Nanobody variants against a YgiT-type zinc finger protein

The target is a YgiT-type zinc finger domain-containing protein, and the chain used here may be just one domain of it.

Target sequence: MRCVICGSPDIEHKEVEEEIKVGNDIVIVPAKVKVCMNCGERYYDRETMKMLEEVEDKIEKKQLKFELMGKVLKVAGGDVKIKA

The binder is a 125-residue nanobody, starting from this sequence: EVQLVESGGGVVQPGGSLRLSCAASGFTRRYYTDYWYRQAAGIERELIAAISTDGNARYVDSVKGRFTISRDNSENTMYLQMNSLRAEDTGLYYCARAPGFGGRVAFFPGDDLSWGQGTLVTVSS

Computed backbone of the complex, before any changes:
């Protein structure tokens, strides 16, 4: 299999951490996917995508327990300028 | 079940432009990836571009710099702007939709795409 975007044959199965935003929270979902090691594009099989969709549904129904990993913070004031 | 309808195909000269549309209706999940594929006579459909619900786009090398995929989420419509058209761009253009996750562009080597019926693009003198 070659990457459909960059043409690289370097595609590996890897466990990745998928992120779902829920309000101000981020939920981490481990998933095993194929990843193009040249450009980072991810390839999902049907089973993995069904699992991810079920997890999203359970999060919405508040049917999952979470392990707290940290906080999501927003810079106060809302107007942060960064100059080059 | 989502239904997809392509439009905007036609006959154009080399170097010309066309804009294709893909209107979606019916049920869809919060996240999905939309695609443009094309099929020349006698060969398999090939992916040319993809876009996520968040607007992240990807292109194959043969169209990069010439084609732009975009979407209007308020009208549930995806577009393909095709510039600098060449004879090898001739073919039947299909839009397709697959499940997505987290607003990421997702690629399936498998086959649970919802397909439109196609719109013909002919590039000739």
């Amino acid at each position: 299999m070659r990457c459909v975007i960059c043409g690289s044959p370097d595609i590996e199965h890897k466990e990745v951490e998928e992120e779902i935003k829920v309000g101000n929270d981020i939920v981490i979902v481990p998933a095993k996917v194929k990843v193009c090691m040249n450009c980072g594009e991810r390839y999902y099989d049907r089973e993995t995508m069904k699992m991810l969709e079920e997890v999203e549904d359970k999060i919405e129904k508040k049917q999952l327990k979470f392990e707290l990993m940290g906080k999501v913070l927003k810079v106060a004031g809302g107007d942060v300028k960064i100059k080059a | 079940e989502v239904q997809l309808v392509e439009s905007g195909g036609g006959v154009v000269q080399p170097g010309g432009s066309l804009r294709l549309s893909c209107a979606a209706s019916g049920f869809t999940r919060r996240y999905y990836t939309d695609y443009w594929y094309r099929q020349a006579a006698g060969i398999e459909r090939e992916l040319i571009a993809a876009i996520s619900t968040d607007g992240n786009a990807r292109y194959v090398d043969s169209v990069k710099g010439r084609f732009t995929i975009s979407r209007d989420n308020s009208e549930n419509t995806m577009y393909l702007q095709m510039n600098s058209l060449r004879a090898e761009d001739t073919g039947l253009y299909y839009c397709a939709r697959a499940p997505g996750f987290g607003g990421r562009v997702a690629f399936f080597p498998g086959d649970d795409l919802s397909w439109g019926q196609g719109t013909l693009v002919t590039v000739s003198s």

Numbering runs sequentially along each chain, with no antibody scheme applied. The site on the target has a helical part, where M49 and L52 lie among the charged R46, E53 and E56. Strands contribute E18 to K21 and E41 to Y43, and loops add V4, I5, Y44 and D45.

In the starting model, CDR3 makes most of the contacts, with binder F101 between the target's helix and the strand carrying I20, and binder F107 alongside target E41 to Y44. CDR1 faces the acidic side of the helix, while CDR2 and the framework reach the target's N-terminal loop. Every structure and outcome here comes from computational prediction, and none has been measured. Each variant is compared with the baseline, meaning the best design up to that point.

1. Computed against the baseline, R58F with Y59W is negative for binding. In CDR2, R58 lies against target I5 and forms a salt bridge with target E41, while Y59 only grazes I5. The variant cannot be placed reliably on the target. Losing the charge pair is a plausible cause, although the bulkier tryptophan could also contribute.

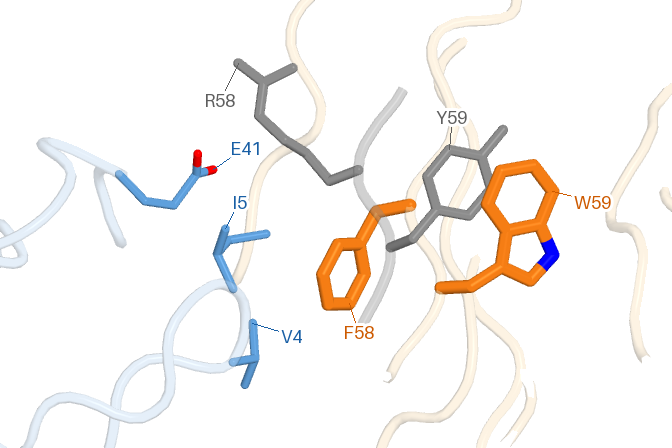
R58F and Y59W near target V4, I5 and E41, with old side chains in gray, new ones in orange and target residues in blue. Dashes in these pictures mark polar contacts in a single prediction; the text follows the consensus of the predictions, so the two can differ.

2. The predicted change in binding for A106P with D112Q is a decrease. Both sit in CDR3, where A106 rests on target Y44 and D112 pairs with target R46. No dependable pose emerges for the variant. Proline may distort the backbone next to binder F107, and glutamine gives up a charge, but the two effects cannot be separated.

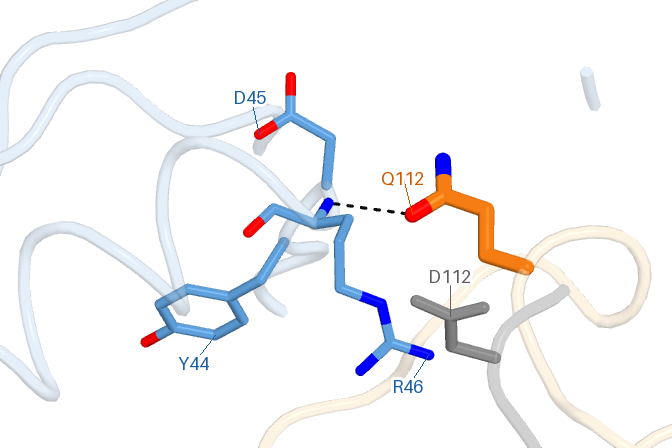
D112Q beside target Y44, D45 and R46.

3. If you make Y31R and D112Y in this binder, predicted binding stays about where it was. In CDR1, position 31 trades packing against target E56 for a salt bridge with it. Position 112 loses its salt bridge to target R46 but still lies against that side chain. Either the changes offset each other or neither matters much, and neither is carried forward.

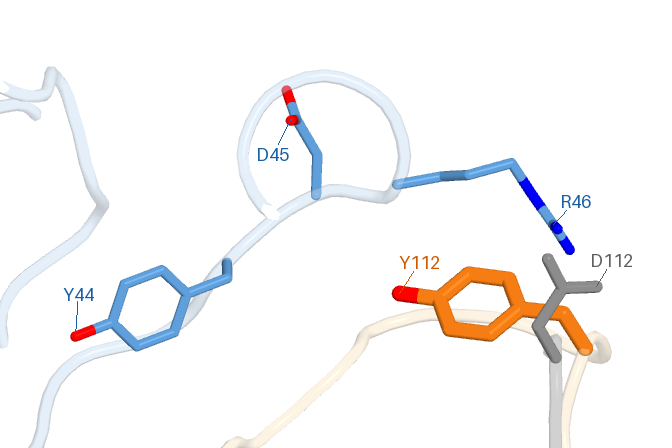
D112Y with target Y44, D45 and R46.

4. For G100L with F101N, the prediction is a large setback. In the baseline CDR3, F101 contacts target E18, I20, M49 and L52, a mostly hydrophobic patch, and G100 just brushes M49. The variant's placement is uncertain, but a small polar amide seems a poor substitute for that ring. Leucine may also restrict a loop that benefits from glycine's flexibility.

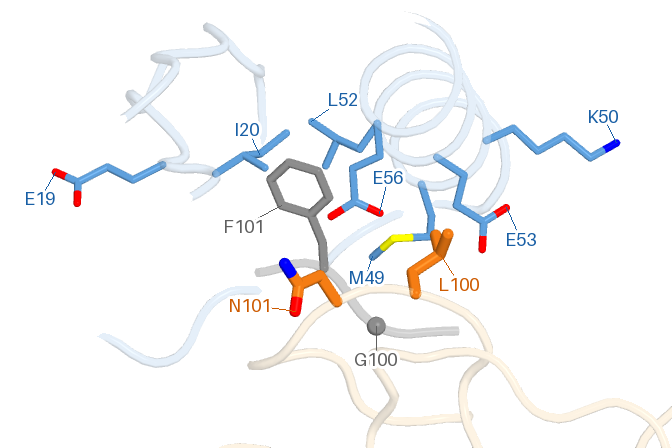
G100L and F101N, with the variant laid onto the earlier design's pose, among target E19, I20, M49, K50, L52, E53 and E56.

5. Set against the baseline, R29F computes as unfavorable for binding. This CDR1 arginine forms salt bridges with target E53 and D57, and also packs against E53 and hydrogen bonds to its backbone. The new complex is not modelled with confidence, but the loss belongs to this single mutation. It probably arises because phenylalanine offers the acidic surface neither a charge nor a hydrogen bond donor.

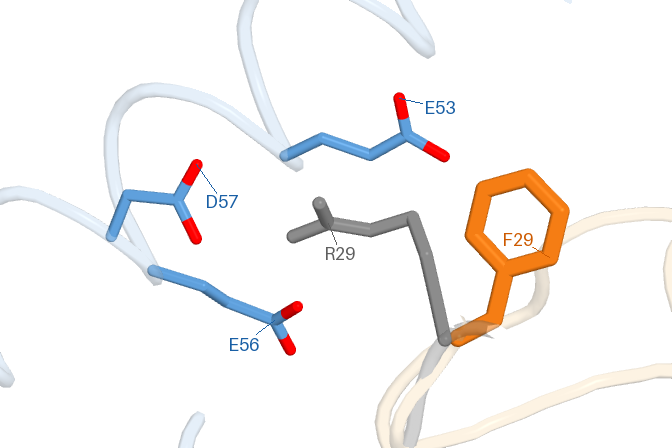
R29F, with the variant superposed on the earlier design's pose, near target E53, E56 and D57.

6. Modelled binding for F107W with F108D shows a large decrease. In CDR3, F107 sits against target V4, I5, E41 and Y43, while its backbone hydrogen bonds to those of target R42 and Y44. F108 covers target Y44, D45 and M49. With no trustworthy pose, we can only infer that aspartate is unwelcome beside an acid and a methionine, that tryptophan fits less well, or both.

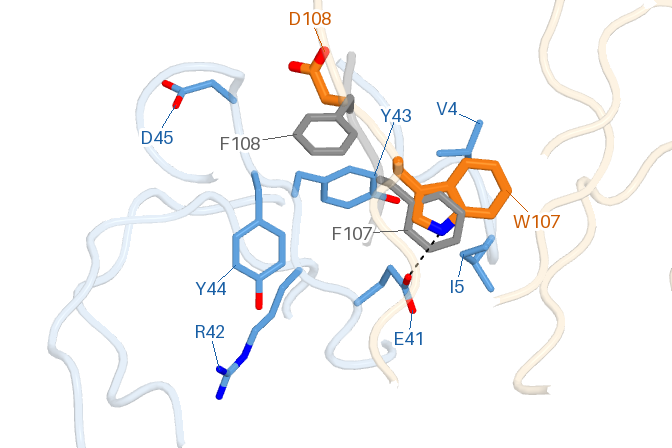
F107W and F108D with target V4, I5 and E41 through D45.

7. Make G102A, and binding is expected to stay essentially put. This CDR3 glycine has only glancing contact with target E19 and E56, and alanine finds no consistent partner. Neighboring binder F101 loses its contact with target I20, at no evident net cost. The methyl group appears tolerated but unproductive, so the baseline keeps glycine.

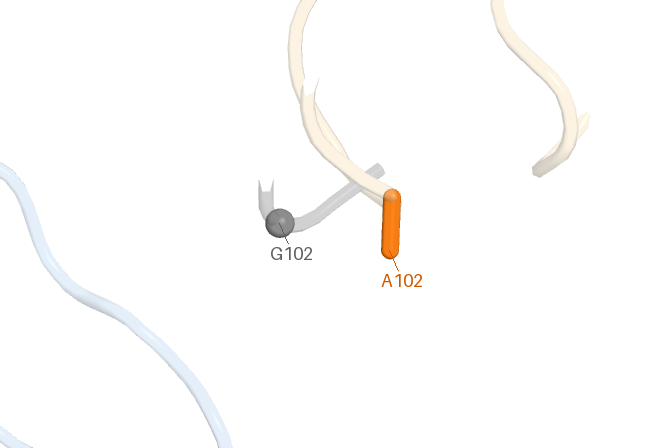
G102A, with the old binder laid onto the new pose and no target residue close enough to draw.

8. Y31W with R58P amounts to a predicted setback. In the baseline, Y31 leans on target E56, and R58 engages target I5 and E41. The variant has no well-defined pose. As in variant 1, the salt bridge to E41 is no longer possible, and proline may disturb the CDR2 backbone too. Both results suggest that the arginine is useful, though neither tests it alone.

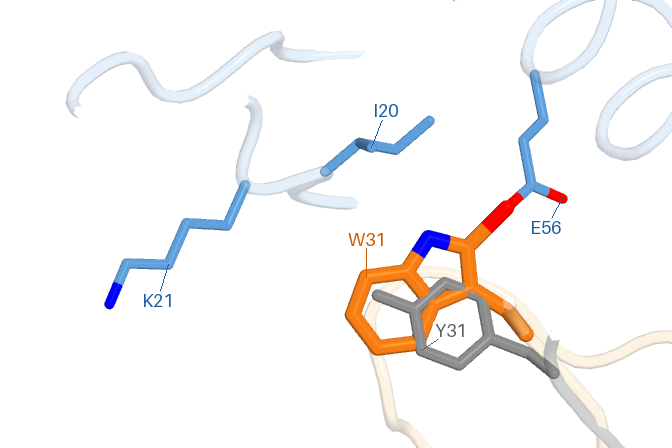
Y31W near target I20, K21 and E56.

9. Compared with the baseline, R29V comes out negative for computed binding. Valine is short and uncharged, so it cannot reproduce the arginine's links to target E53 and D57, and the model settles on no reliable arrangement. An aromatic and a small aliphatic replacement have now both lost ground, which points to a preference for a long, positive side chain.

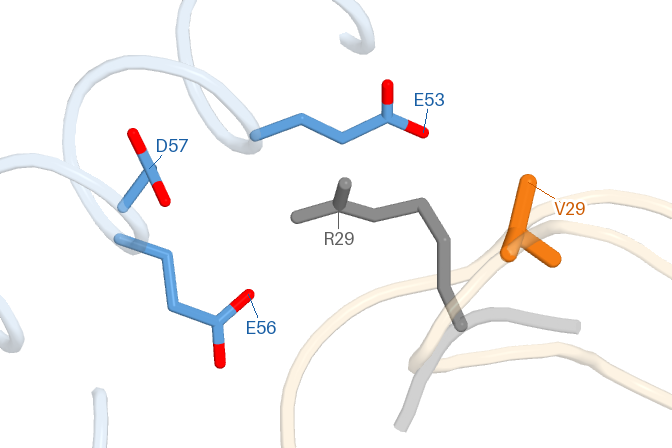
R29V with target E53, E56 and D57.

10. For F107S with P109H, the expected change in binding is downward. Serine could in principle keep the backbone hydrogen bonds of F107, but it cannot fill the space among target V4, I5, E41 and Y43. P109, also in CDR3, only skims target M1, Y43 and Y44, though it may help shape the loop. Lost ring packing is a reasonable guess, but the pose is uncertain and either mutation could be responsible.

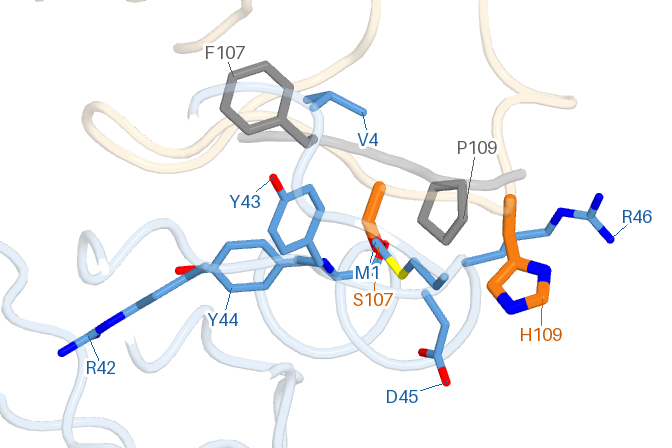
F107S and P109H with target M1, V4 and R42 through R46.

11. If you make G100Y and F101D, predicted binding goes down sharply. Aspartate would put a negative charge where F101 meets target I20, M49 and L52, and close to target E18. Tyrosine adds bulk where glycine scarcely reaches target M49. There is no credible pose to inspect, but the result echoes variant 4: the glycine and phenylalanine pair seems important, with their separate shares unknown.

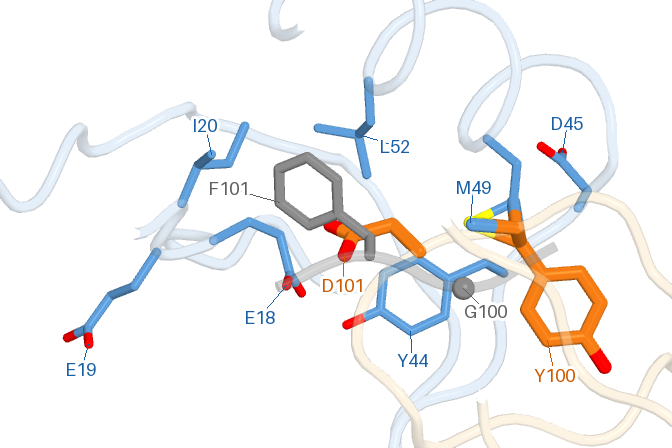
G100Y and F101D among target E18, E19, I20, Y44, D45, M49 and L52.

12. The computed verdict on D112L is a large improvement. Leucine gives up the salt bridge to target R46 but packs against both R46 and M49, and binder D111 takes over the charge pairing. The loop thus seems to gain hydrophobic contact while still satisfying the arginine. That apparently outweighs the loss of binder F101's contact with target I20 and of binder R104's salt bridge with target E18. D112L enters the baseline.

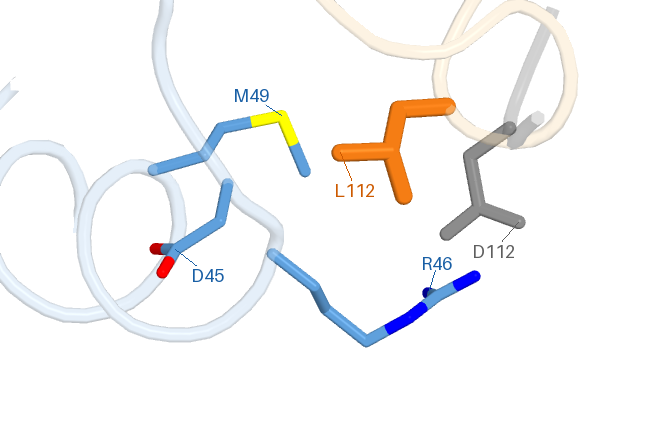
D112L beside target D45, R46 and M49.

13. Computed against this new baseline, G102N with F108V is positive for binding. Where glycine had no stable contact, N102 hydrogen bonds to the backbone of target E19. V108 keeps only a light touch on target Y44 and M49, which the ring had covered. Elsewhere, binder F101 gains packing with target I20 and M49, and binder Y31 with target E56, while binder R104 leaves target R42. The new hydrogen bond or a better-seated loop could explain the gain, and both mutations are carried forward.

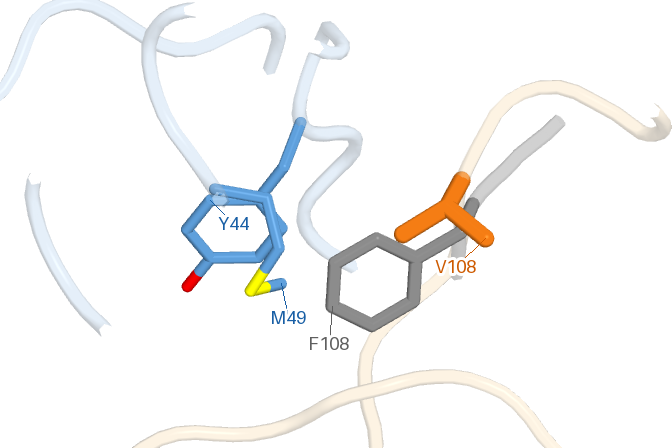
F108V next to target Y44 and M49.

14. The modelled effect of N102T with F107W is a decrease in binding. Threonine loses the hydrogen bond to the target E19 backbone. Tryptophan retains the contacts of F107, adds packing with target R42 and donates a hydrogen bond to target E41. Binder R30 and R104 also pick up contacts with target K21 and R42, respectively, while binder Y31 leaves target E56. With so much gained, the contacts do not readily explain the decline, though losing the asparagine may matter. The baseline stands.

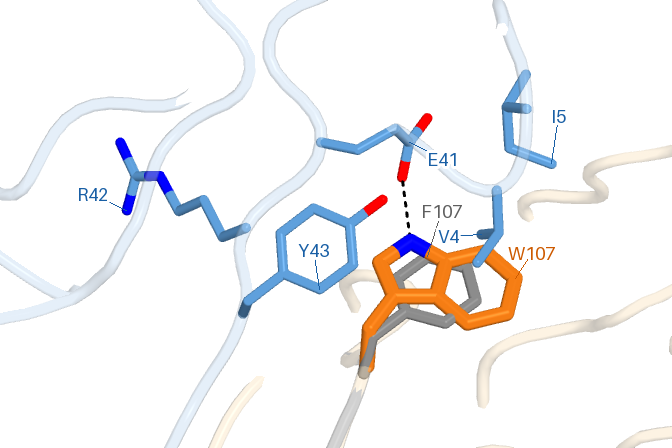
F107W among target V4, I5, E41, R42 and Y43.

15. Introduce F107L and L112F, and expected binding goes down. L107 keeps the backbone hydrogen bonds and the contacts with target E41 and Y43, but no longer reaches target V4 or I5. Binder framework residue L47 also loses V4. F112 spreads from target R46 onto M49, K50 and E53, amid other shifts around the interface. The wider helix contact may fail to compensate for releasing the N-terminal loop, or may itself be a poor fit. Neither mutation is kept.

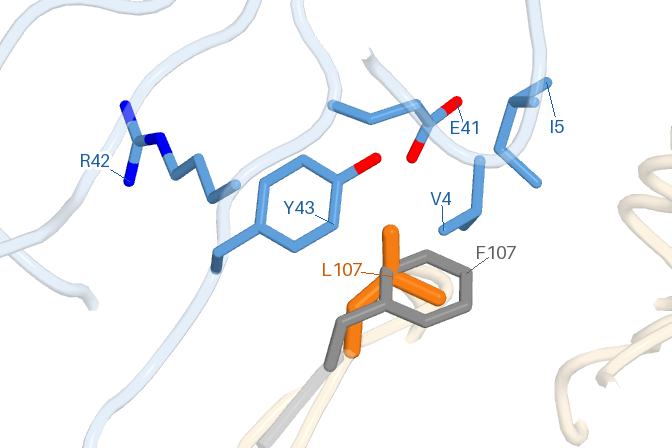
F107L with target V4, I5, E41, R42 and Y43.

16. Taken together, A106I and F107Y are a predicted improvement. Isoleucine stays on target Y44 and extends to target M49. Tyrosine preserves the phenylalanine's packing and backbone pairing and adds a hydrogen bond to target E41. Binder F101 shifts from target E18 toward E53 and forms a backbone hydrogen bond with target K21. Binder Y31 moves from target E56 to K21, and binder P99 loses target E53. Tryptophan also bonded to E41 in variant 14, so that bond is no guarantee of a gain, and ring size or the added packing at 106 may matter. Both mutations join the baseline.

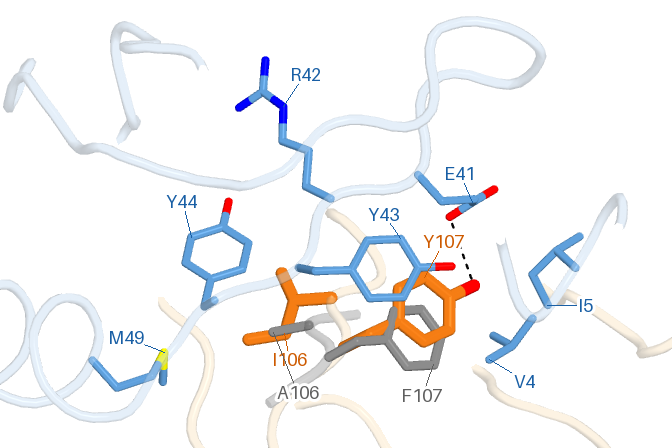
A106I and F107Y with target V4, I5, E41 through Y44, and M49.

17. Relative to the baseline, D111Y computes as strongly negative for binding. This CDR3 aspartate has supplied the salt bridge to target R46 since D112L. Tyrosine lies against target R46, M49 and K50 but cannot replace the charge. Binder F101 also loses its backbone bond to target K21 and its contact with target E53, and binder Y31 leaves K21. New packing elsewhere does not make up the difference, which suggests that the charge pair helps hold CDR3 in position. The aspartate stays.

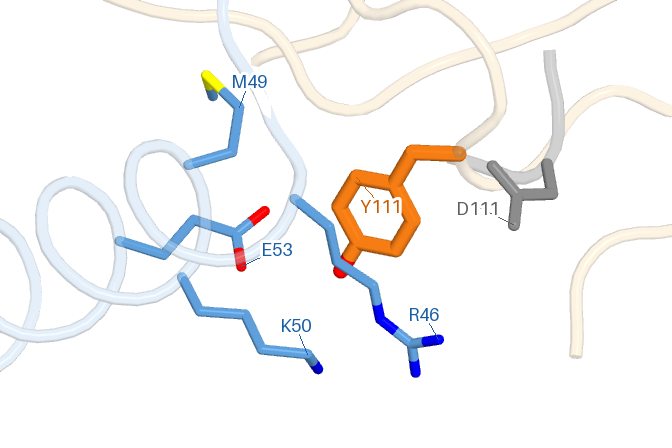
D111Y near target R46, M49, K50 and E53.

The best design overall is variant 16, which carries G102N, A106I, F107Y, F108V and D112L. Its predicted binding is far better than that of the start, and its interface is modelled with confidence.

Final sequence: EVQLVESGGGVVQPGGSLRLSCAASGFTRRYYTDYWYRQAAGIERELIAAISTDGNARYVDSVKGRFTISRDNSENTMYLQMNSLRAEDTGLYYCARAPGFNGRVIYVPGDLLSWGQGTLVTVSS

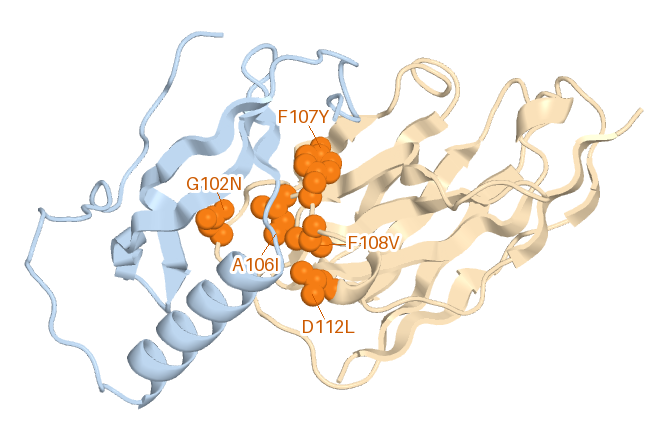
The whole final complex, with the target in pale blue, the binder in pale orange and side chains that differ from the start as orange spheres.

The predictions favor a binder whose CDR3 covers the target's hydrophobic surface and hydrogen bonds to its strand backbones. Aromatic rings sit at the heart of this interface: binder F101 against target I20, M49 and L52, and binder Y107 against target V4, I5, E41 and Y43. Around target M49, the preferred design has aliphatic side chains at binder positions 106, 108 and 112, while binder N102 supplies hydrogen bonds to target E18 and E19. Of the retained mutations, only D112L is tested alone, and the others are supported as pairs.

Around that core, the models favor complementary charges: binder R29 toward the acidic helix (target E56 in the final model), binder D111 toward target R46 and, less certainly, binder R58 toward target E41. They argue against trading these charges for hydrophobic or aromatic side chains. On the evidence of paired mutations, they also disfavor a bulky residue at binder position 100 with a polar one at 101, serine, leucine or tryptophan at 107, an acid at 108, and proline at 58 or 106. Added packing appears most useful when the target's R46 keeps its charge partner and both binder rings stay seated.